The target is a bacterial NlpC/P60 domain-containing protein: MIIMGWNARAAGNWARSHAEPGPTNNCATYVRKAIQAGGVIVMNTRNAKDYGPMLEAAGFRRISSTQPARAGDVVVIQPYAGGHAAGHMAIYDGQDWYSDFKQRDFWGGPGYRSSRPAYQMYRKN

The starting antibody Fv, with VH and VL each numbered sequentially: VH: QVQLVQSGAEVKKPGASVKVSCKASGYTFTNYEIHWVRQAPGQGLEWVGWINFKNGRTFYAQKFRGRVTMTRDTSISTAYMELSRLRSDDTAVYYCARSDGKTLPDGFAYWGRGTLVTVSS VL: QAVLTQPPSVSGAPGQRVTISCTGSSSNIGRGSEVHWYQQLPGTAPKLLIYGNNKRPSGVPDRFSGSKSGTSASLAITGLQAEDEADYYCQSEDDFSQEDVFGGGTQLTVL

All structures and binding effects here are computed rather than measured.

Trial 1 combines VH K102R with VL R31A, S33A and D95E. VL Ser33 and Asp95 rest against target Pro110; the other two residues have no lasting contact. The variant is predicted to be the stronger binder and becomes the parent, the design that new substitutions build on. VL Ala33 and Glu95 still meet Pro110, VL Ala31 grazes target Tyr80, and VH Arg102 finds no steady partner. These contacts do not explain the gain.

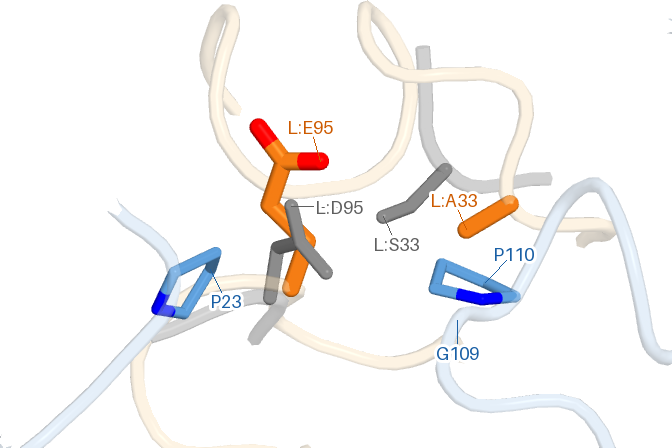
VL D95E and S33A near target Pro23 and Pro110, with old side chains gray, new ones orange and target residues blue. The close-ups each come from a single predicted structure, whose polar contacts are dashed; the text follows the consensus of the predictions, so the two can differ.

Trial 2 makes VH H35Y and L104E with VL E93Y and D100E. VH His35 grazes target Arg104, and VH Leu104 lies against target Arg116. VL Glu93 forms salt bridges with target Arg104 and Arg113, and VL Asp100 with Arg104. Predicted affinity decreases sharply, and no reliable binding pose emerges. Losing the Glu93 charge is one plausible cause.

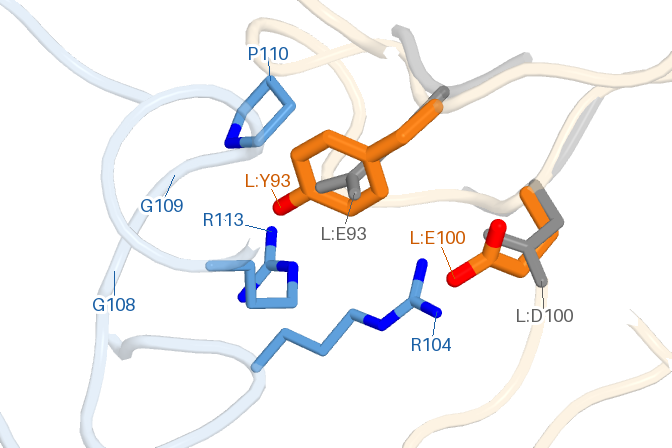
VL E93Y and D100E overlaid on the parent's pose, near target Arg104 and Arg113.

Trial 3 is the reversion VL E95D, shortening a side chain that touches target Pro110. The binder is now expected to bind less readily. Asp95 keeps that contact, but VH Arg57 loses its hydrogen bond to the backbone of target Gln95. Since the charge is unchanged, glutamate's extra reach probably helps.

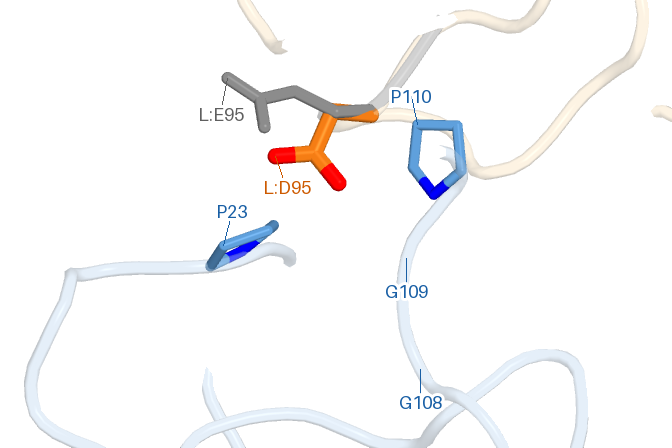
VL E95D beside target Pro23 and Pro110.

Trial 4 joins VH F59Q to VL E93V, E95Y and F96M. Besides the bridging Glu93, these replace VH Phe59 on target Arg104, VL Glu95 on target Pro110 and VL Phe96 on target Pro23. Modelled binding is far worse than the parent's, with no dependable pose. Removing two acids plausibly suits this arginine-rich site poorly.

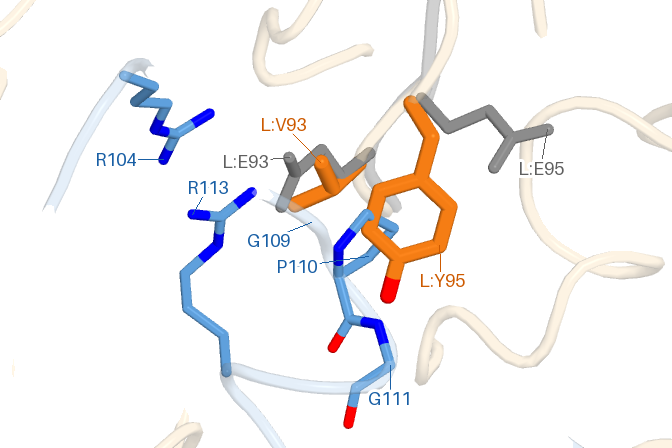
VL E95Y and E93V overlaid on the parent's pose, near target Arg104, Pro110 and Arg113.

Trial 5 pairs VH F59Q with VL E93D; both old residues contact target Arg104. With these in place, the binder is predicted to underperform the parent badly, and its placement is uncertain. Aspartate keeps the charge but may be too short to bridge both arginines, though the missing aromatic ring could also be responsible.

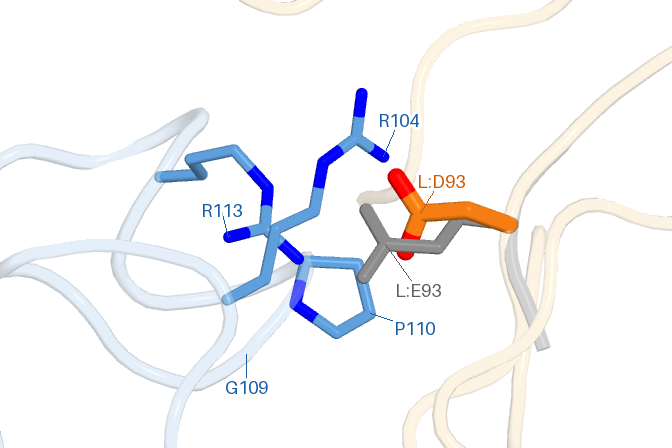
VL E93D beside target Arg104 and Arg113.

Trial 6 introduces VH W50R and L104Q with VL E93Q and F96M. VH Trp50 lies against target Arg104, and the others contact target Arg116, the Arg104 and Arg113 pair, and Pro23, respectively. Computed binding drops steeply, leaving no trustworthy pose. Glutamine cannot form salt bridges, and the new arginine may repel Arg104, but the effects cannot be separated.

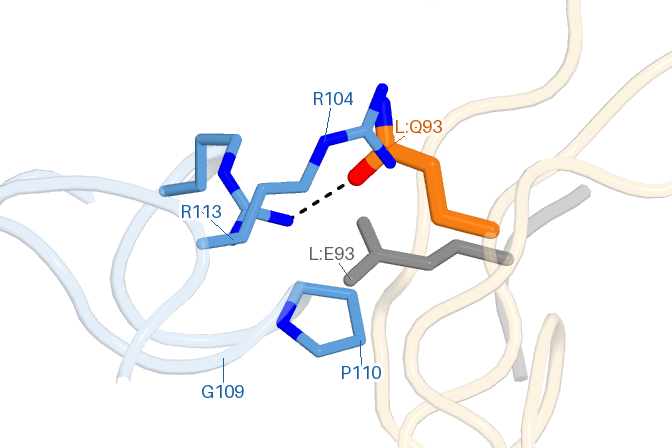
VL E93Q near target Arg104, Pro110 and Arg113.

Trial 7 makes VH H35Q and VL Q98Y. While VH His35 only brushes target Arg104, VL Gln98 nestles against target Phe101, Gln103 and Arg104 and hydrogen-bonds to the target backbone at Lys102 and Arg104. Versus the parent, this variant is predicted to be much the weaker binder. No pose is reliable, but a bulky tyrosine probably cannot reproduce glutamine's hydrogen bonds. The VH substitution may contribute too.

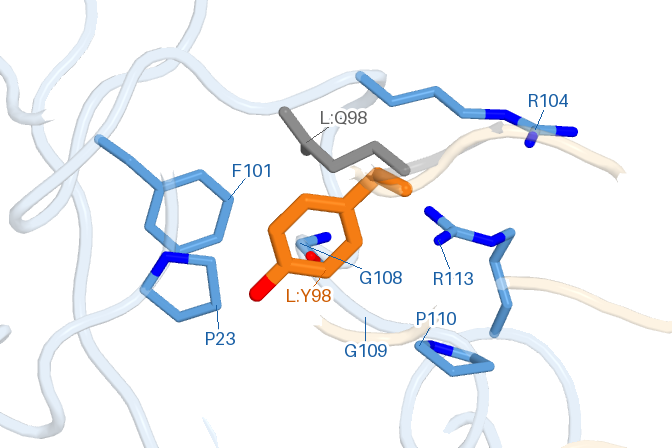
VL Q98Y overlaid on the parent's pose, near target Phe101 and Arg104.

Trial 8, VL D100S, replaces an aspartate that pairs with target Arg104. As a result, predicted affinity decreases. Ser100 has no steady contact. VH Glu33 picks up a salt bridge to Arg104, VH Phe59 loses touch with it, and VH Arg57 moves its hydrogen bond from the backbone of target Gln95 to that of Gln103. The new bridge apparently does not make up for the old.

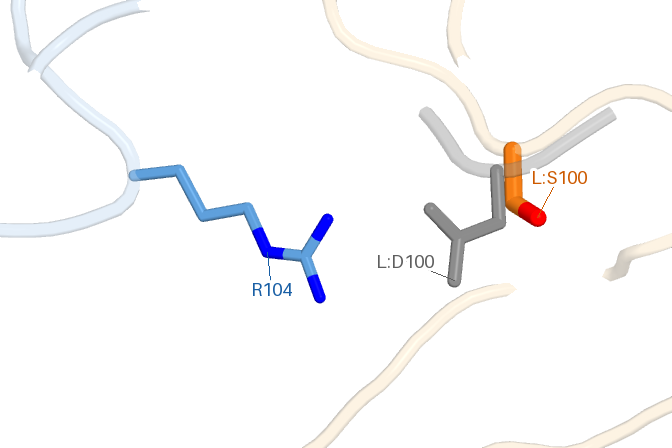
VL D100S beside target Arg104.

Trial 9 makes VH L104N, where leucine leans on target Arg116. The binder is expected to bind about as before, so the parent stays. Asn104 only skims Arg116, which suggests that the leucine contact contributes little.

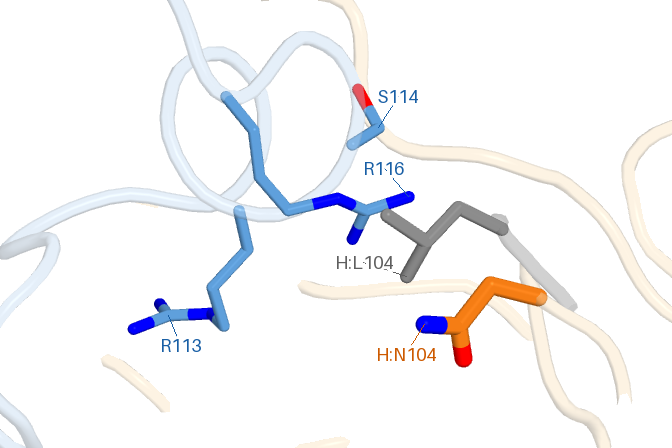
VH L104N near target Arg113, Ser114 and Arg116.

Trial 10 combines VH H35F, at the histidine brushing target Arg104, with VL E93I, at the glutamate bridging target Arg104 and Arg113. Computed binding is far worse than the parent's, and the pose is unresolved. Isoleucine offers the arginines no countercharge, a likely cause, although the phenylalanine is not tested separately.

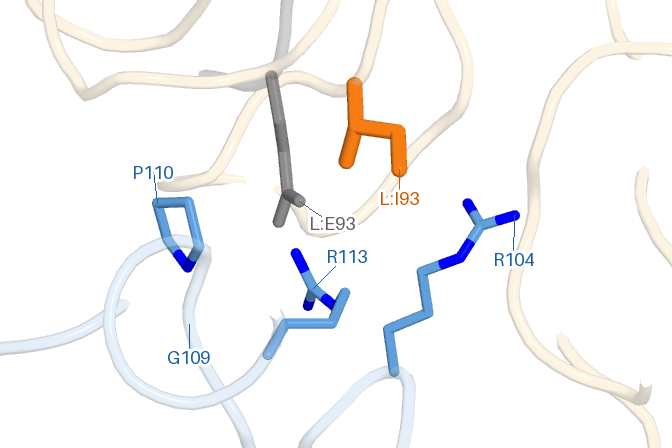
VL E93I beside target Arg104 and Arg113.

Trial 11 is VH F59W, at a phenylalanine resting on target Arg104. With it in place, the binder is predicted to outperform the parent by a wide margin and replaces it. Trp59 spans target Lys102, Gln103 and Arg104. Elsewhere, the VL Gly32 backbone gains a hydrogen bond to target Ser114, VH Glu33 no longer sits near the like-charged target Asp105, and VH Arg57 loses its bond to target Gln95. The larger ring probably helps by covering more of the target loop.

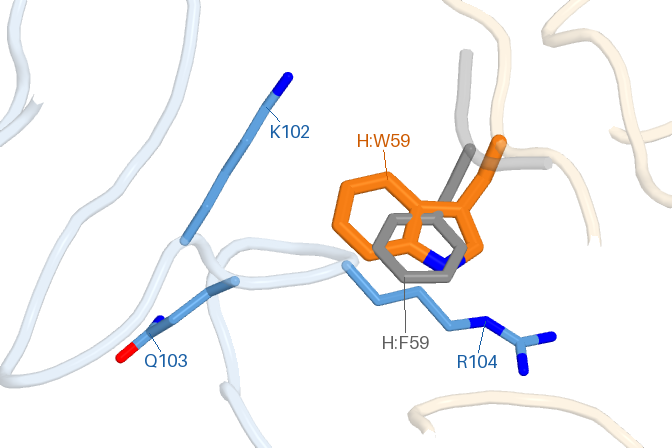
VH F59W beside target Lys102, Gln103 and Arg104.

Trial 12 pairs VH L104F, at the contact with target Arg116, and VL E93K, at the bridges to target Arg104 and Arg113. Modelled binding drops greatly, with no credible pose. Lysine would put a positive charge beside two arginines, so repulsion is a likely contributor.

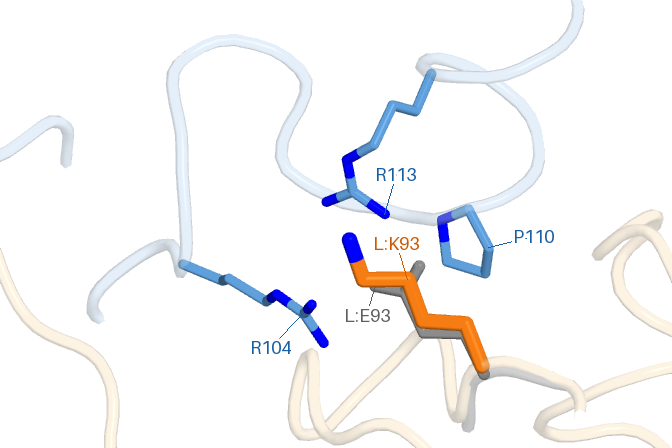
VL E93K overlaid on the parent's pose, near target Arg104 and Arg113.

Trial 13, VL D100G, removes a side chain salt-bridged to target Arg104. Versus the parent, this is the weaker binder in the prediction. Gly100 makes no lasting contact, and VH Trp47, Leu104 and Pro105 lose their contacts with target Arg104, Arg116 and Ser114, respectively, although VH Arg57 regains its bond to target Gln95. As with serine, the missing negative charge is the simplest explanation.

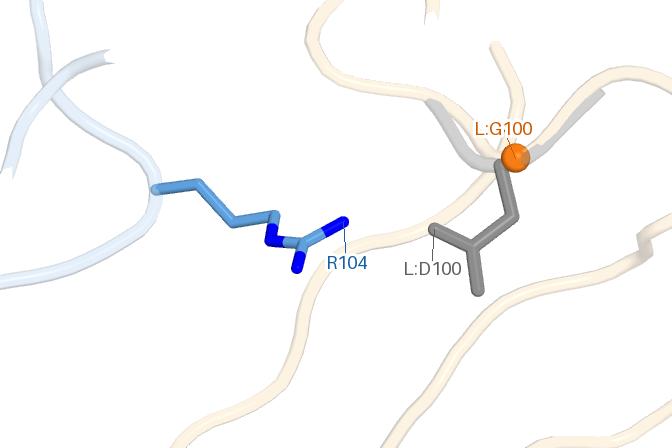
VL D100G beside target Arg104.

Trial 14 makes VH L104S and VL E34A, whose old side chains lie against target Arg116 and Ser114, respectively. Computed affinity increases, and the variant becomes the parent. VH Ser104 only grazes target Arg113 and Arg116, and VL Ala34 hardly reaches Ser114. Lighter contacts do not explain the gain, and neither substitution can take sole credit.

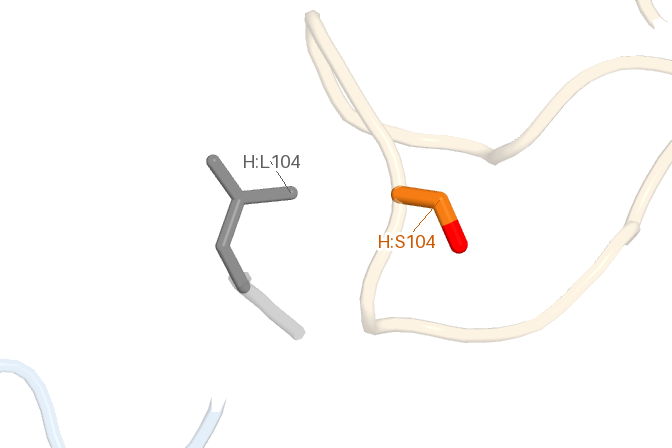
VH L104S, with the previous binder overlaid on the new pose.

Trial 15 combines VH I34M with the reversion VH W59F. Ile34 has no steady target contact, while Trp59 covers target Lys102, Gln103 and Arg104. The binder is now predicted to bind less readily. VH Met34 likewise has no partner, VH Phe59 touches only Arg104, and VH Trp47 loses its contact with that arginine. This fits the value of the larger ring, though methionine may play a part.

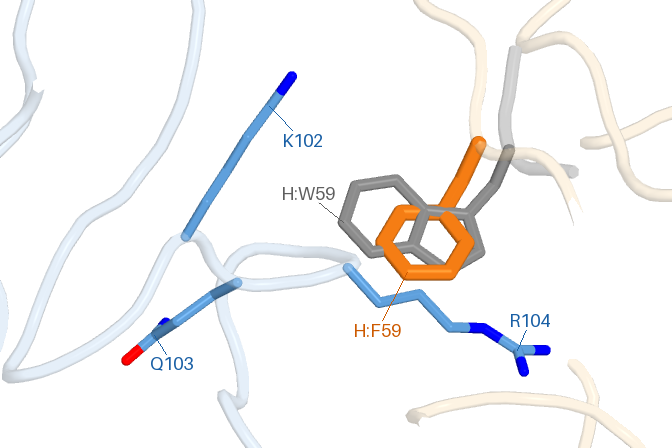
VH W59F beside target Lys102, Gln103 and Arg104.

Trial 16 makes VH S104T with VL E93I, F96Y and D100T. VH Ser104 skims target Arg113 and Arg116, VL Phe96 rests on target Pro23, and the two VL acids hold target Arg104, with Glu93 also holding Arg113. Predicted binding is far worse than the parent's, and no pose can be trusted. Losing both acids probably matters more than the two conservative substitutions.

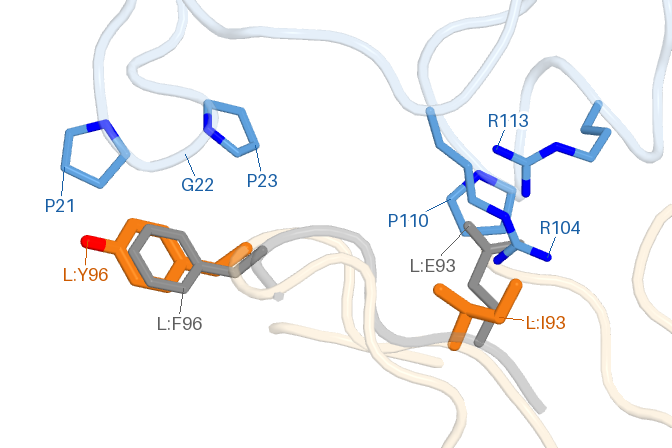
VL E93I and F96Y near target Pro23, Arg104 and Arg113.

The best design overall comes from trial 14 and is predicted to bind far better than the start. It carries VH F59W, K102R and L104S with VL R31A, S33A, E34A and D95E.

Its sequence is: VH: QVQLVQSGAEVKKPGASVKVSCKASGYTFTNYEIHWVRQAPGQGLEWVGWINFKNGRTWYAQKFRGRVTMTRDTSISTAYMELSRLRSDDTAVYYCARSDGRTSPDGFAYWGRGTLVTVSS VL: QAVLTQPPSVSGAPGQRVTISCTGSSSNIGAGAAVHWYQQLPGTAPKLLIYGNNKRPSGVPDRFSGSKSGTSASLAITGLQAEDEADYYCQSEDEFSQEDVFGGGTQLTVL

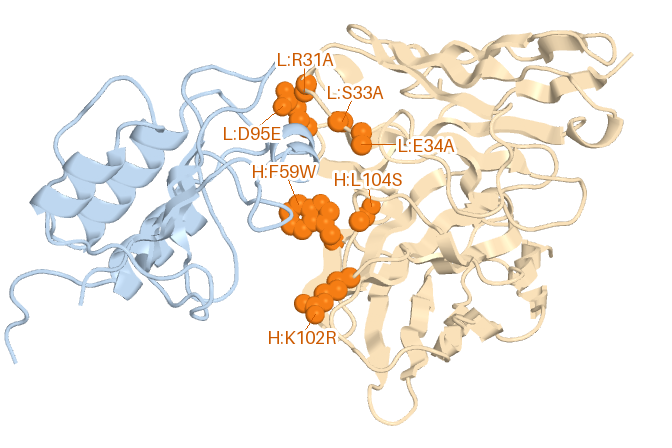
The final complex, with the target pale blue, the binder pale orange and side chains that differ from the start as orange spheres.

The predictions favor a binder built around target Arg104, giving it both negative charges and aromatic surfaces. Glutamate at VL 93 bridges it and target Arg113, and aspartate at VL 100 adds another bridge. VH Trp47, Trp50 and Trp59 lie against it, with tryptophan clearly preferred to phenylalanine at VH 59. VL Gln98 hydrogen-bonds to the backbone of the same target loop.

Around this core, glutamate is favored over aspartate at VL 95, beside target Pro110. VL Phe96 meets target Pro23 and VH Arg57 pairs with target Asp96, though neither is tested alone. VH 104 needs no large hydrophobic side chain.

The predictions argue against removing the charge at VL 100, shrinking the ring at VH 59, or replacing VL Glu93 or Gln98. The evidence on those last two comes only from combined substitutions, but every variant lacking VL Glu93 is predicted to bind far worse.